The starting design was a 119-residue nanobody modelled against TsaE, a tRNA threonylcarbamoyladenosine biosynthesis protein from Synergistaceae. All structures and outcomes described here were computed predictions, not experimental results.

Target sequence: MRLLKSCVNSFSIISESQDDTFAAGRALGEALYPGLLALLKGGLGMGKTRFVQGIGGAVGYDRVKSPTFVIMNEYDAAVPFLHVDLYRLESEEEIDALGIEEYLDDGFAAAVEWAERWSERPEDRVEIEFLPVPGDEDARVLVFEAFGEKETELLALVKRALFPGKDE

Starting binder sequence: EVQLVESGGGLVQPGGSLRLSCAASGFTHKSFAMSWVRQAPGKGLEWVATIYVRGNRTDYVDSVKGRFTISRDNAKKSLYLQMNSLRAEDTAVYYCAKYRVRTGTIAYRGQGTLVTVSS

Residues were numbered sequentially along each chain, without an antibody numbering scheme. The binder sat against an acidic, largely helical surface. Its CDR2 gathered around target Asp96, with backbone hydrogen bonds running from binder Val53 through Arg57, while binder Arg54 formed a salt bridge with target Glu101. In CDR3, Val101 and Arg102 made backbone hydrogen bonds to target Glu102. From CDR1, Lys30 rested against target Asp105.

## Mutant 1: Tyr52 to Ser

Binder Tyr52, in CDR2, lay against target Asp96 and Ala97. According to the prediction, replacing it with Ser made the binder far worse at holding the target. The mutant could not be placed reliably, so its contacts were unknown. Serine was probably too small to cover the surface beneath the ring.

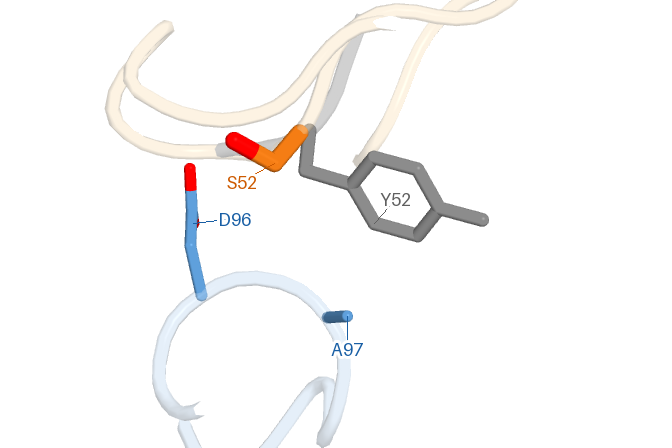
Tyr52 to Ser, laid onto the earlier pose, with the old side chain gray, the new one orange and target Asp96 and Ala97 blue. These views use one predicted model apiece and draw its polar contacts as dashes; the description keeps to bonds found in a majority of the models.

## Mutant 2: Val101 to Thr

Binder Val101 touched target Gly99 and made a backbone hydrogen bond to Glu102. For the Thr mutant, the interface was predicted to bind far worse. No dependable pose emerged. Threonine nearly matches valine in shape, which suggested that a hydroxyl in place of a methyl was poorly tolerated here.

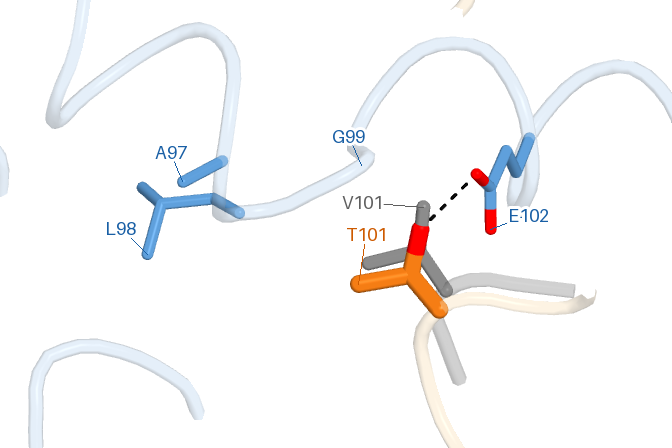
Val101 to Thr, with target Ala97, Leu98, Gly99 and Glu102.

## Mutant 3: Asn56 to Lys

Binder Asn56 sat against target Glu92, Glu93 and Asp96 and hydrogen-bonded to Glu120. Introduced into the starting design, Lys produced a gain in predicted binding, and this mutant became the current lead.

Lysine kept those neighbours and the backbone bond to target Asp96, and formed a salt bridge with Glu120. A positive charge plausibly suited this cluster of carboxylates. CDR1 contacts also changed: binder Ser31 replaced Lys30 against target Asp105, and binder Ser31 and Phe32 both engaged target Glu102.

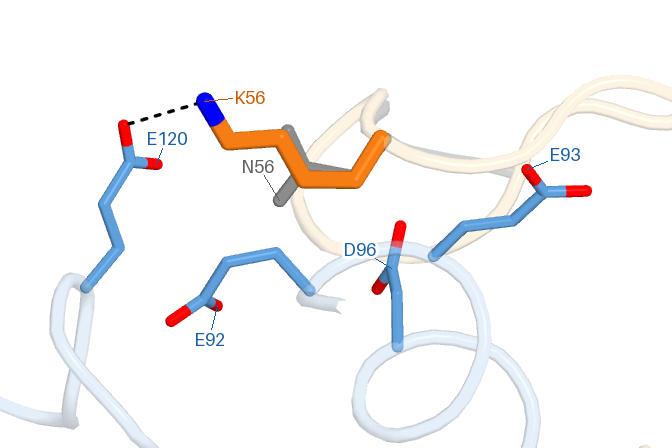
Asn56 to Lys, with target Glu92, Glu93, Asp96 and Glu120.

## Mutant 4: Arg102 to Tyr

In the current lead, binder Arg102 formed salt bridges with target Glu74 and Asp106 and leaned on Tyr103 and Phe108. It was changed to Tyr, and the computed outcome for binding was a steep decline. The mutant had no trustworthy placement. A neutral ring could not supply the salt bridges, which was a likely cause.

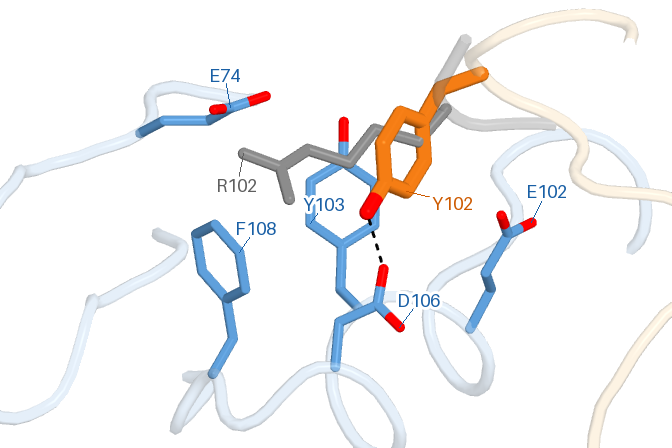
Arg102 to Tyr, with target Glu74, Glu102, Tyr103, Asp106 and Phe108.

## Mutant 5: Val101 to Leu

Binder Val101 still rested on target Gly99. According to the prediction, Leu in its place made the binder worse at holding the target. Leucine kept the backbone bond to target Glu102 but lost Gly99. Binder Arg102 gained contact with target Glu102, while binder Arg57 left target Ala97. Taken with the threonine result, this suggested a site for a compact, nonpolar side chain.

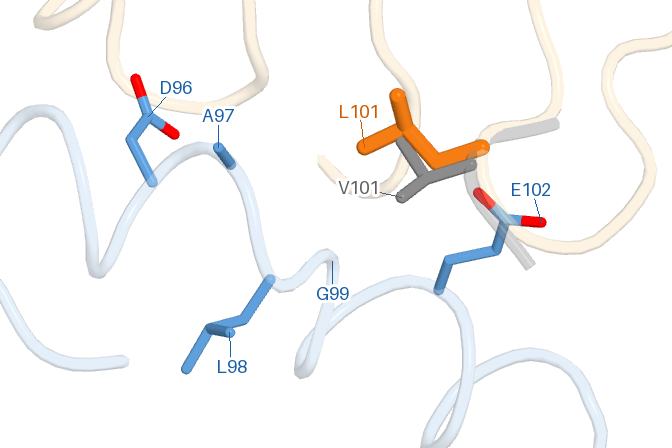
Val101 to Leu, with target Asp96, Ala97, Leu98, Gly99 and Glu102.

## Mutant 6: Ser31 to Thr

Binder Ser31 touched target Asp105 and shared a backbone-to-backbone hydrogen bond with Glu102. The Thr mutant was predicted to bind about the same, and it was not kept. Threonine only grazed target Asp105 and lost the backbone bond, and binder Phe32 lost contact with target Glu102. The contacts did not explain why these losses cost so little.

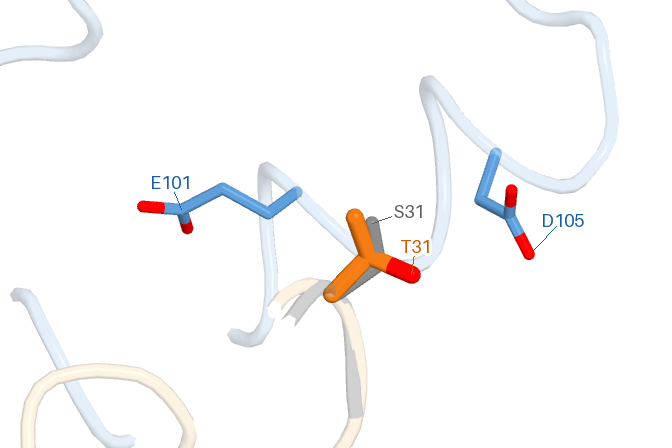
Ser31 to Thr, with target Glu101 and Asp105.

## Mutant 7: Arg100 to Asn

Binder Arg100, in CDR3, formed salt bridges with target Glu102 and Asp106. Introduced into the current lead, Asn produced a large loss in modelled binding.

Asparagine offered only a hydrogen bond to target Asp106. Although binder Val101 gained contact with target Glu102, binder Ser31 and Phe32 lost theirs, and binder Arg102 lost its bridge to target Glu74. The long, charged side chain appeared to steady neighbouring contacts as well as making its own.

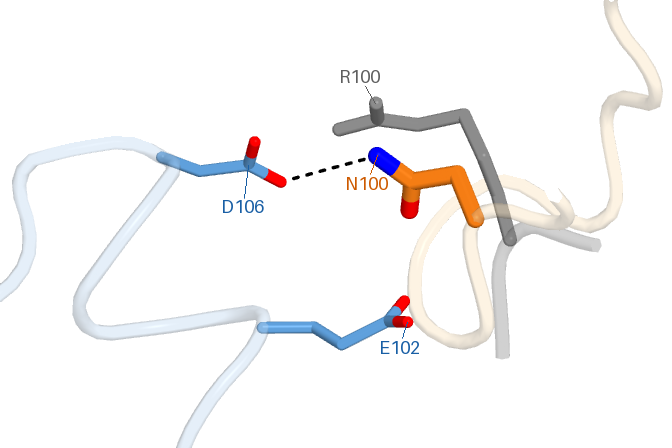
Arg100 to Asn, with target Glu102 and Asp106.

## Mutant 8: His29 to Phe

Binder His29, in CDR1, had no persistent contact with the target. It was changed to Phe, and the predicted outcome for binding was an improvement. The substitution joined Lys56 in the current lead.

Phenylalanine made no lasting contact either, so the interface gave no explanation. This position often faces into the antibody fold, and a hydrophobic ring may have supported the loop better.

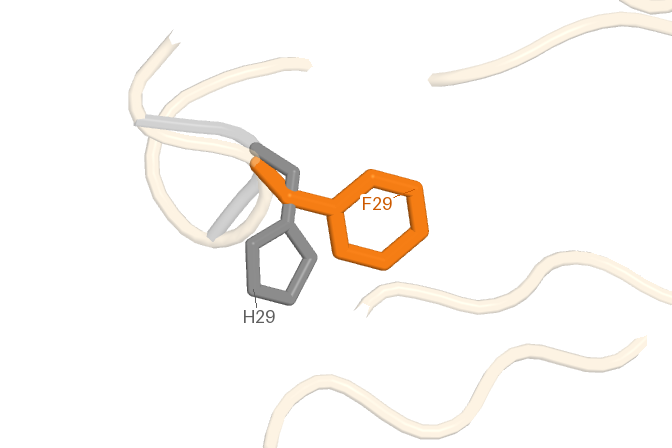
His29 to Phe, with no target residue near enough to draw.

## Mutant 9: Arg102 to Asn

Binder Arg102 bridged to target Glu74 and Asp106 and lay against Tyr103 and Phe108. According to the prediction, Asn here weakened the binder's hold. Asparagine kept the backbone bond to target Glu102 and the contact with Tyr103, and it hydrogen-bonded to Glu102 and Asp106. These neutral bonds apparently made up only part of what was lost with the salt bridges and the Phe108 contact.

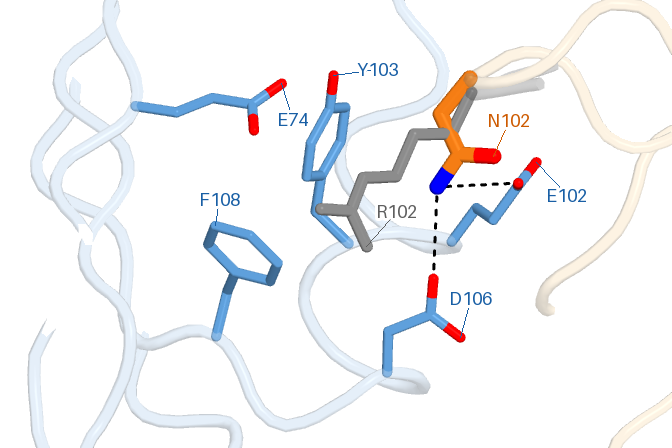
Arg102 to Asn, with target Glu74, Glu102, Tyr103, Asp106 and Phe108.

## Mutant 10: Ala107 to Asp

Binder Ala107, in CDR3, did not consistently touch the target. For the Asp mutant, the interface was predicted to bind better, and it became the current lead, carrying Phe29 and Lys56 forward.

Aspartate also made no regular contact, but binder Arg100 now lay against target Glu102 in addition to forming its salt bridges. An indirect effect on the shape of CDR3 was possible, though the contacts did not establish it.

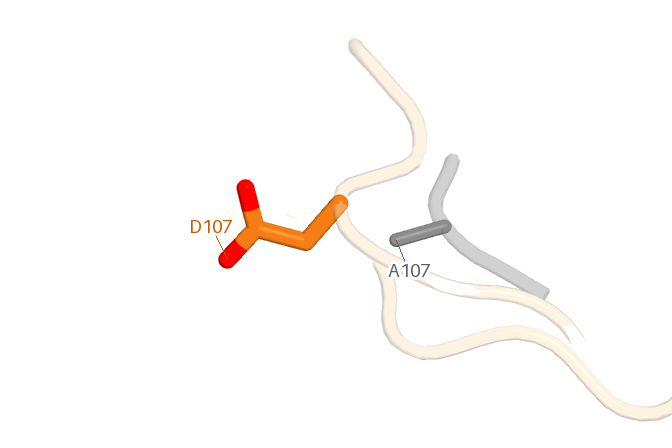
Ala107 to Asp, with no target residue near enough to draw.

## Mutant 11: Ser31 to Arg

Binder Ser31 retained its backbone bond with target Glu102 and its contact with Asp105. Placed in the current lead, Arg produced a large loss in predicted binding. Yet arginine kept both interactions, reached target Glu101 and formed a salt bridge with Asp105. The contacts did not account for the loss; crowding, or the cost of ordering a long side chain, may have contributed.

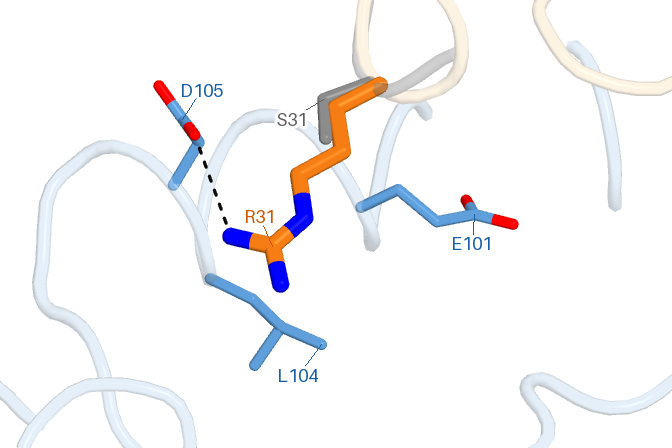
Ser31 to Arg, with target Glu101, Leu104 and Asp105.

## Mutant 12: Ser31 to Thr

Binder Ser31, beside target Glu102 and Asp105, was again changed to Thr, now with binder Phe29 and Asp107 present. The computed outcome for binding was a decline. Threonine kept serine's contacts and added one with target Glu101, as arginine had. Extra bulk there may have been unfavourable, but the earlier neutral result suggested that the effect depended on the surrounding design.

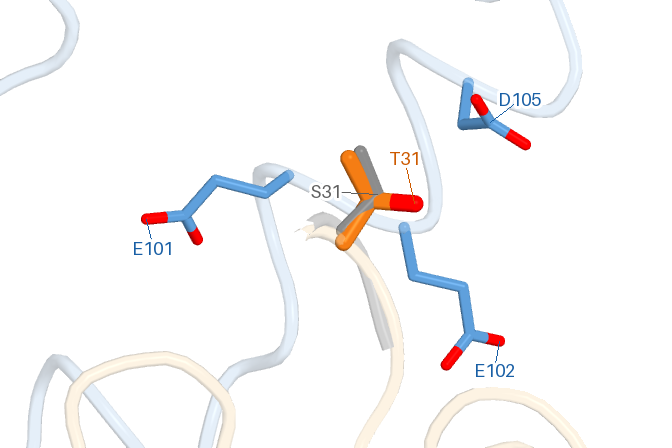
Ser31 to Thr, with target Glu101, Glu102 and Asp105.

## Mutant 13: Arg54 to Ile

Binder Arg54 formed salt bridges with target Glu92 and Glu101, made a backbone bond to Asp96, and lay along Asp96, Trp118 and Glu120. According to the prediction, Ile left the binder far worse at holding the target.

Isoleucine lost all of these and merely brushed target Val70, Met72 and Leu98, which suggested a shifted pose. Binder Arg100 also fitted less closely against target Glu102. A short hydrophobic side chain presumably could not anchor CDR2 among the acids.

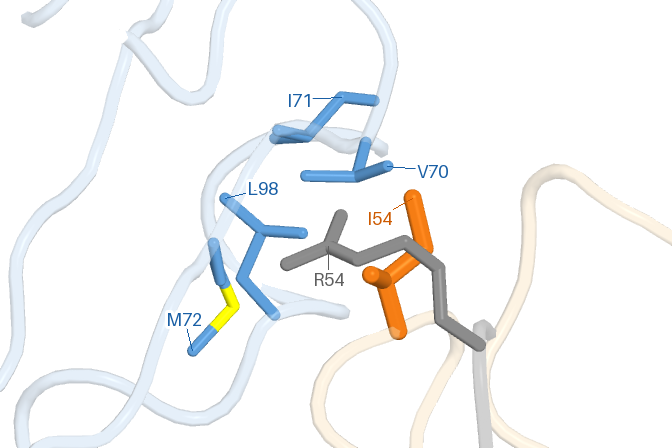
Arg54 to Ile, with the old binder laid onto the new pose beside target Val70, Ile71, Met72 and Leu98.

## Mutant 14: Arg102 to Tyr

Binder Arg102, still paired with target Glu74 and Asp106, was replaced by Tyr in the updated lead. This mutant was predicted to bind far worse, as before.

This time a pose was available. Tyrosine touched target Glu102, Tyr103 and Asp106 and hydrogen-bonded to Asp106, but the salt bridges, the Phe108 contact and the backbone bond to Glu102 were gone. Binder Val53 and Arg100 also lost packing against target Glu101 and Glu102, respectively. The ring seemed to cost both charge and backbone fit.

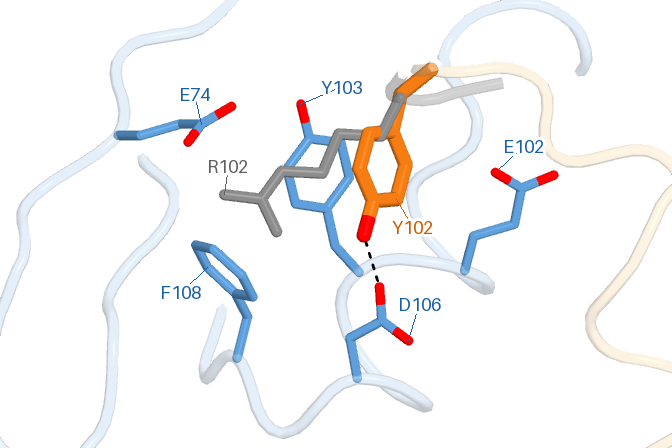
Arg102 to Tyr, with target Glu74, Glu102, Tyr103, Asp106 and Phe108.

## Mutant 15: Arg102 to Gly

Binder Arg102 spanned target Glu74, Tyr103, Asp106 and Phe108. Introduced into the current lead, Gly produced a large loss in computed binding. Only a glancing contact with target Glu102 remained at this position. Binder Val53 left target Glu101, and binder Val101 left target Gly99. Removing the side chain probably loosened the loop too. Of the replacements here, only asparagine was seen to keep the backbone bond, and its decline was the mildest.

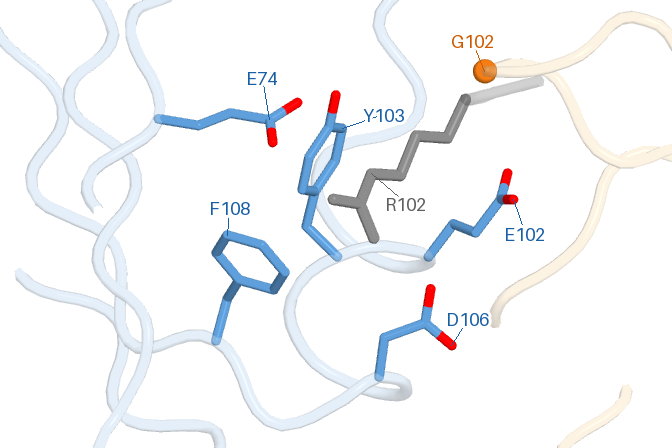
Arg102 to Gly, with target Glu74, Glu102, Tyr103, Asp106 and Phe108.

## Mutant 16: Tyr52 to Pro

Binder Tyr52, which covered target Asp96 and Ala97, was changed to Pro. The predicted outcome for binding was a steep decline. Proline touched only target Asp96, binder Arg57 lost its backbone bond to that residue, and binder Val53 left target Glu101. As with serine, the missing ring was a likely cause, and proline may also have distorted CDR2.

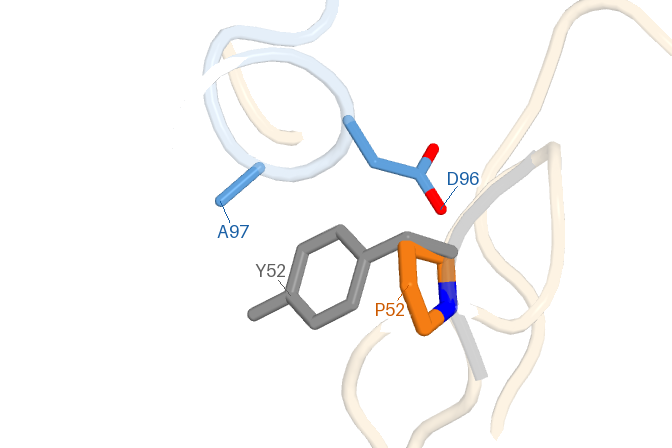
Tyr52 to Pro, with target Asp96 and Ala97.

## Mutant 17: Arg100 to His

Binder Arg100 lay against target Glu102 and formed salt bridges with it and Asp106. According to the prediction, His made the binder's hold far weaker. The pose was too uncertain for contacts to be read. Histidine is shorter than arginine and mostly uncharged at neutral pH, so, like asparagine, it probably could not bridge these acids.

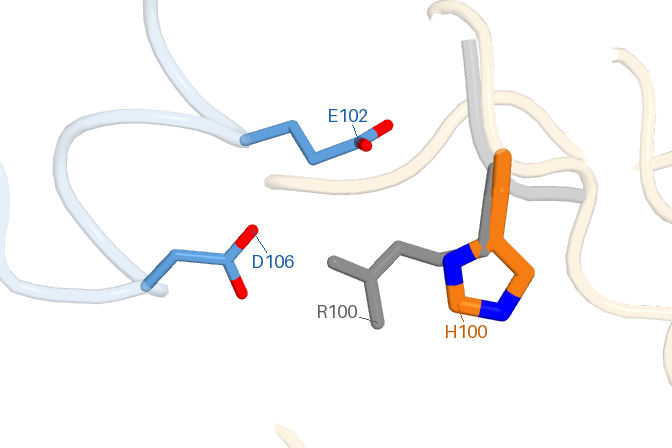
Arg100 to His, laid onto the earlier pose, with target Glu102 and Asp106.

## Mutant 18: Lys56 to Gly

Binder Lys56 touched target Glu92 and Asp96 and formed a salt bridge with Glu120. For the Gly mutant, the interface was predicted to bind worse, and the current lead stood. Glycine kept only the backbone bond to target Asp96, while binder Arg57 lost its own. This agreed with the asparagine comparison in suggesting that lysine's reach and charge were useful.

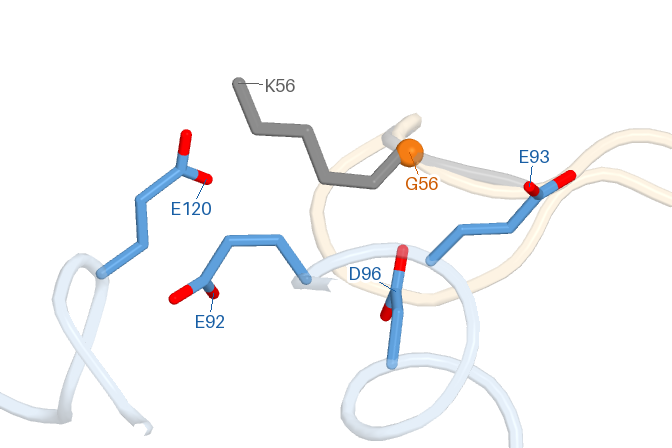
Lys56 to Gly, with target Glu92, Glu93, Asp96 and Glu120.

## The final design

The best design overall was mutant 10, which combined His29 to Phe, Asn56 to Lys and Ala107 to Asp. Its predicted binding was far better than that of the start, and its interface was modelled with moderate confidence.

Final binder sequence: EVQLVESGGGLVQPGGSLRLSCAASGFTFKSFAMSWVRQAPGKGLEWVATIYVRGKRTDYVDSVKGRFTISRDNAKKSLYLQMNSLRAEDTAVYYCAKYRVRTGTIDYRGQGTLVTVSS

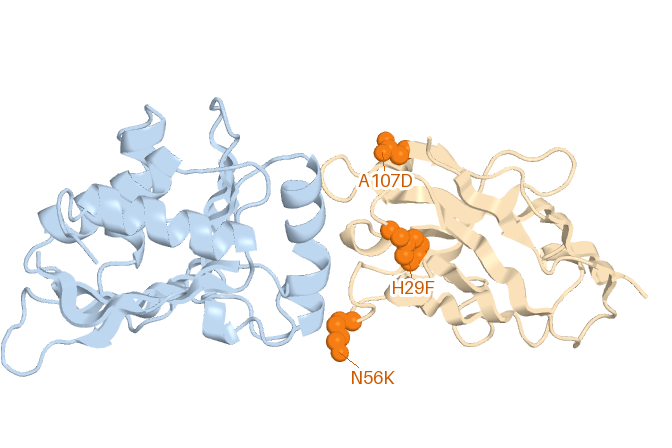
The whole final complex, with the target pale blue, the binder pale orange and the side chains that differ from the start as orange spheres.

## What the predictions favoured

Against this acidic surface, the predictions favoured long, positive side chains at particular binder positions. In CDR2, these were Arg54, facing target Glu92 and Glu101, and Lys56, facing target Glu120. In CDR3, they were Arg100, facing target Glu102 and Asp106, and Arg102, facing target Glu74 and Asp106. Backbone hydrogen bonds to target Asp96 and Glu102 seated the loops, supported by a large aromatic residue at binder position 52 and a compact, nonpolar valine at 101. Away from direct contact, binder Phe29 and Asp107 were preferred, for reasons that remained uncertain.

The predictions disfavoured neutral replacements for those basic residues, loss of the ring at binder position 52, and a polar or longer side chain at 101. Positive charge did not help everywhere: binder position 31 was best left as a small serine, and arginine there fared far worse despite its new salt bridge.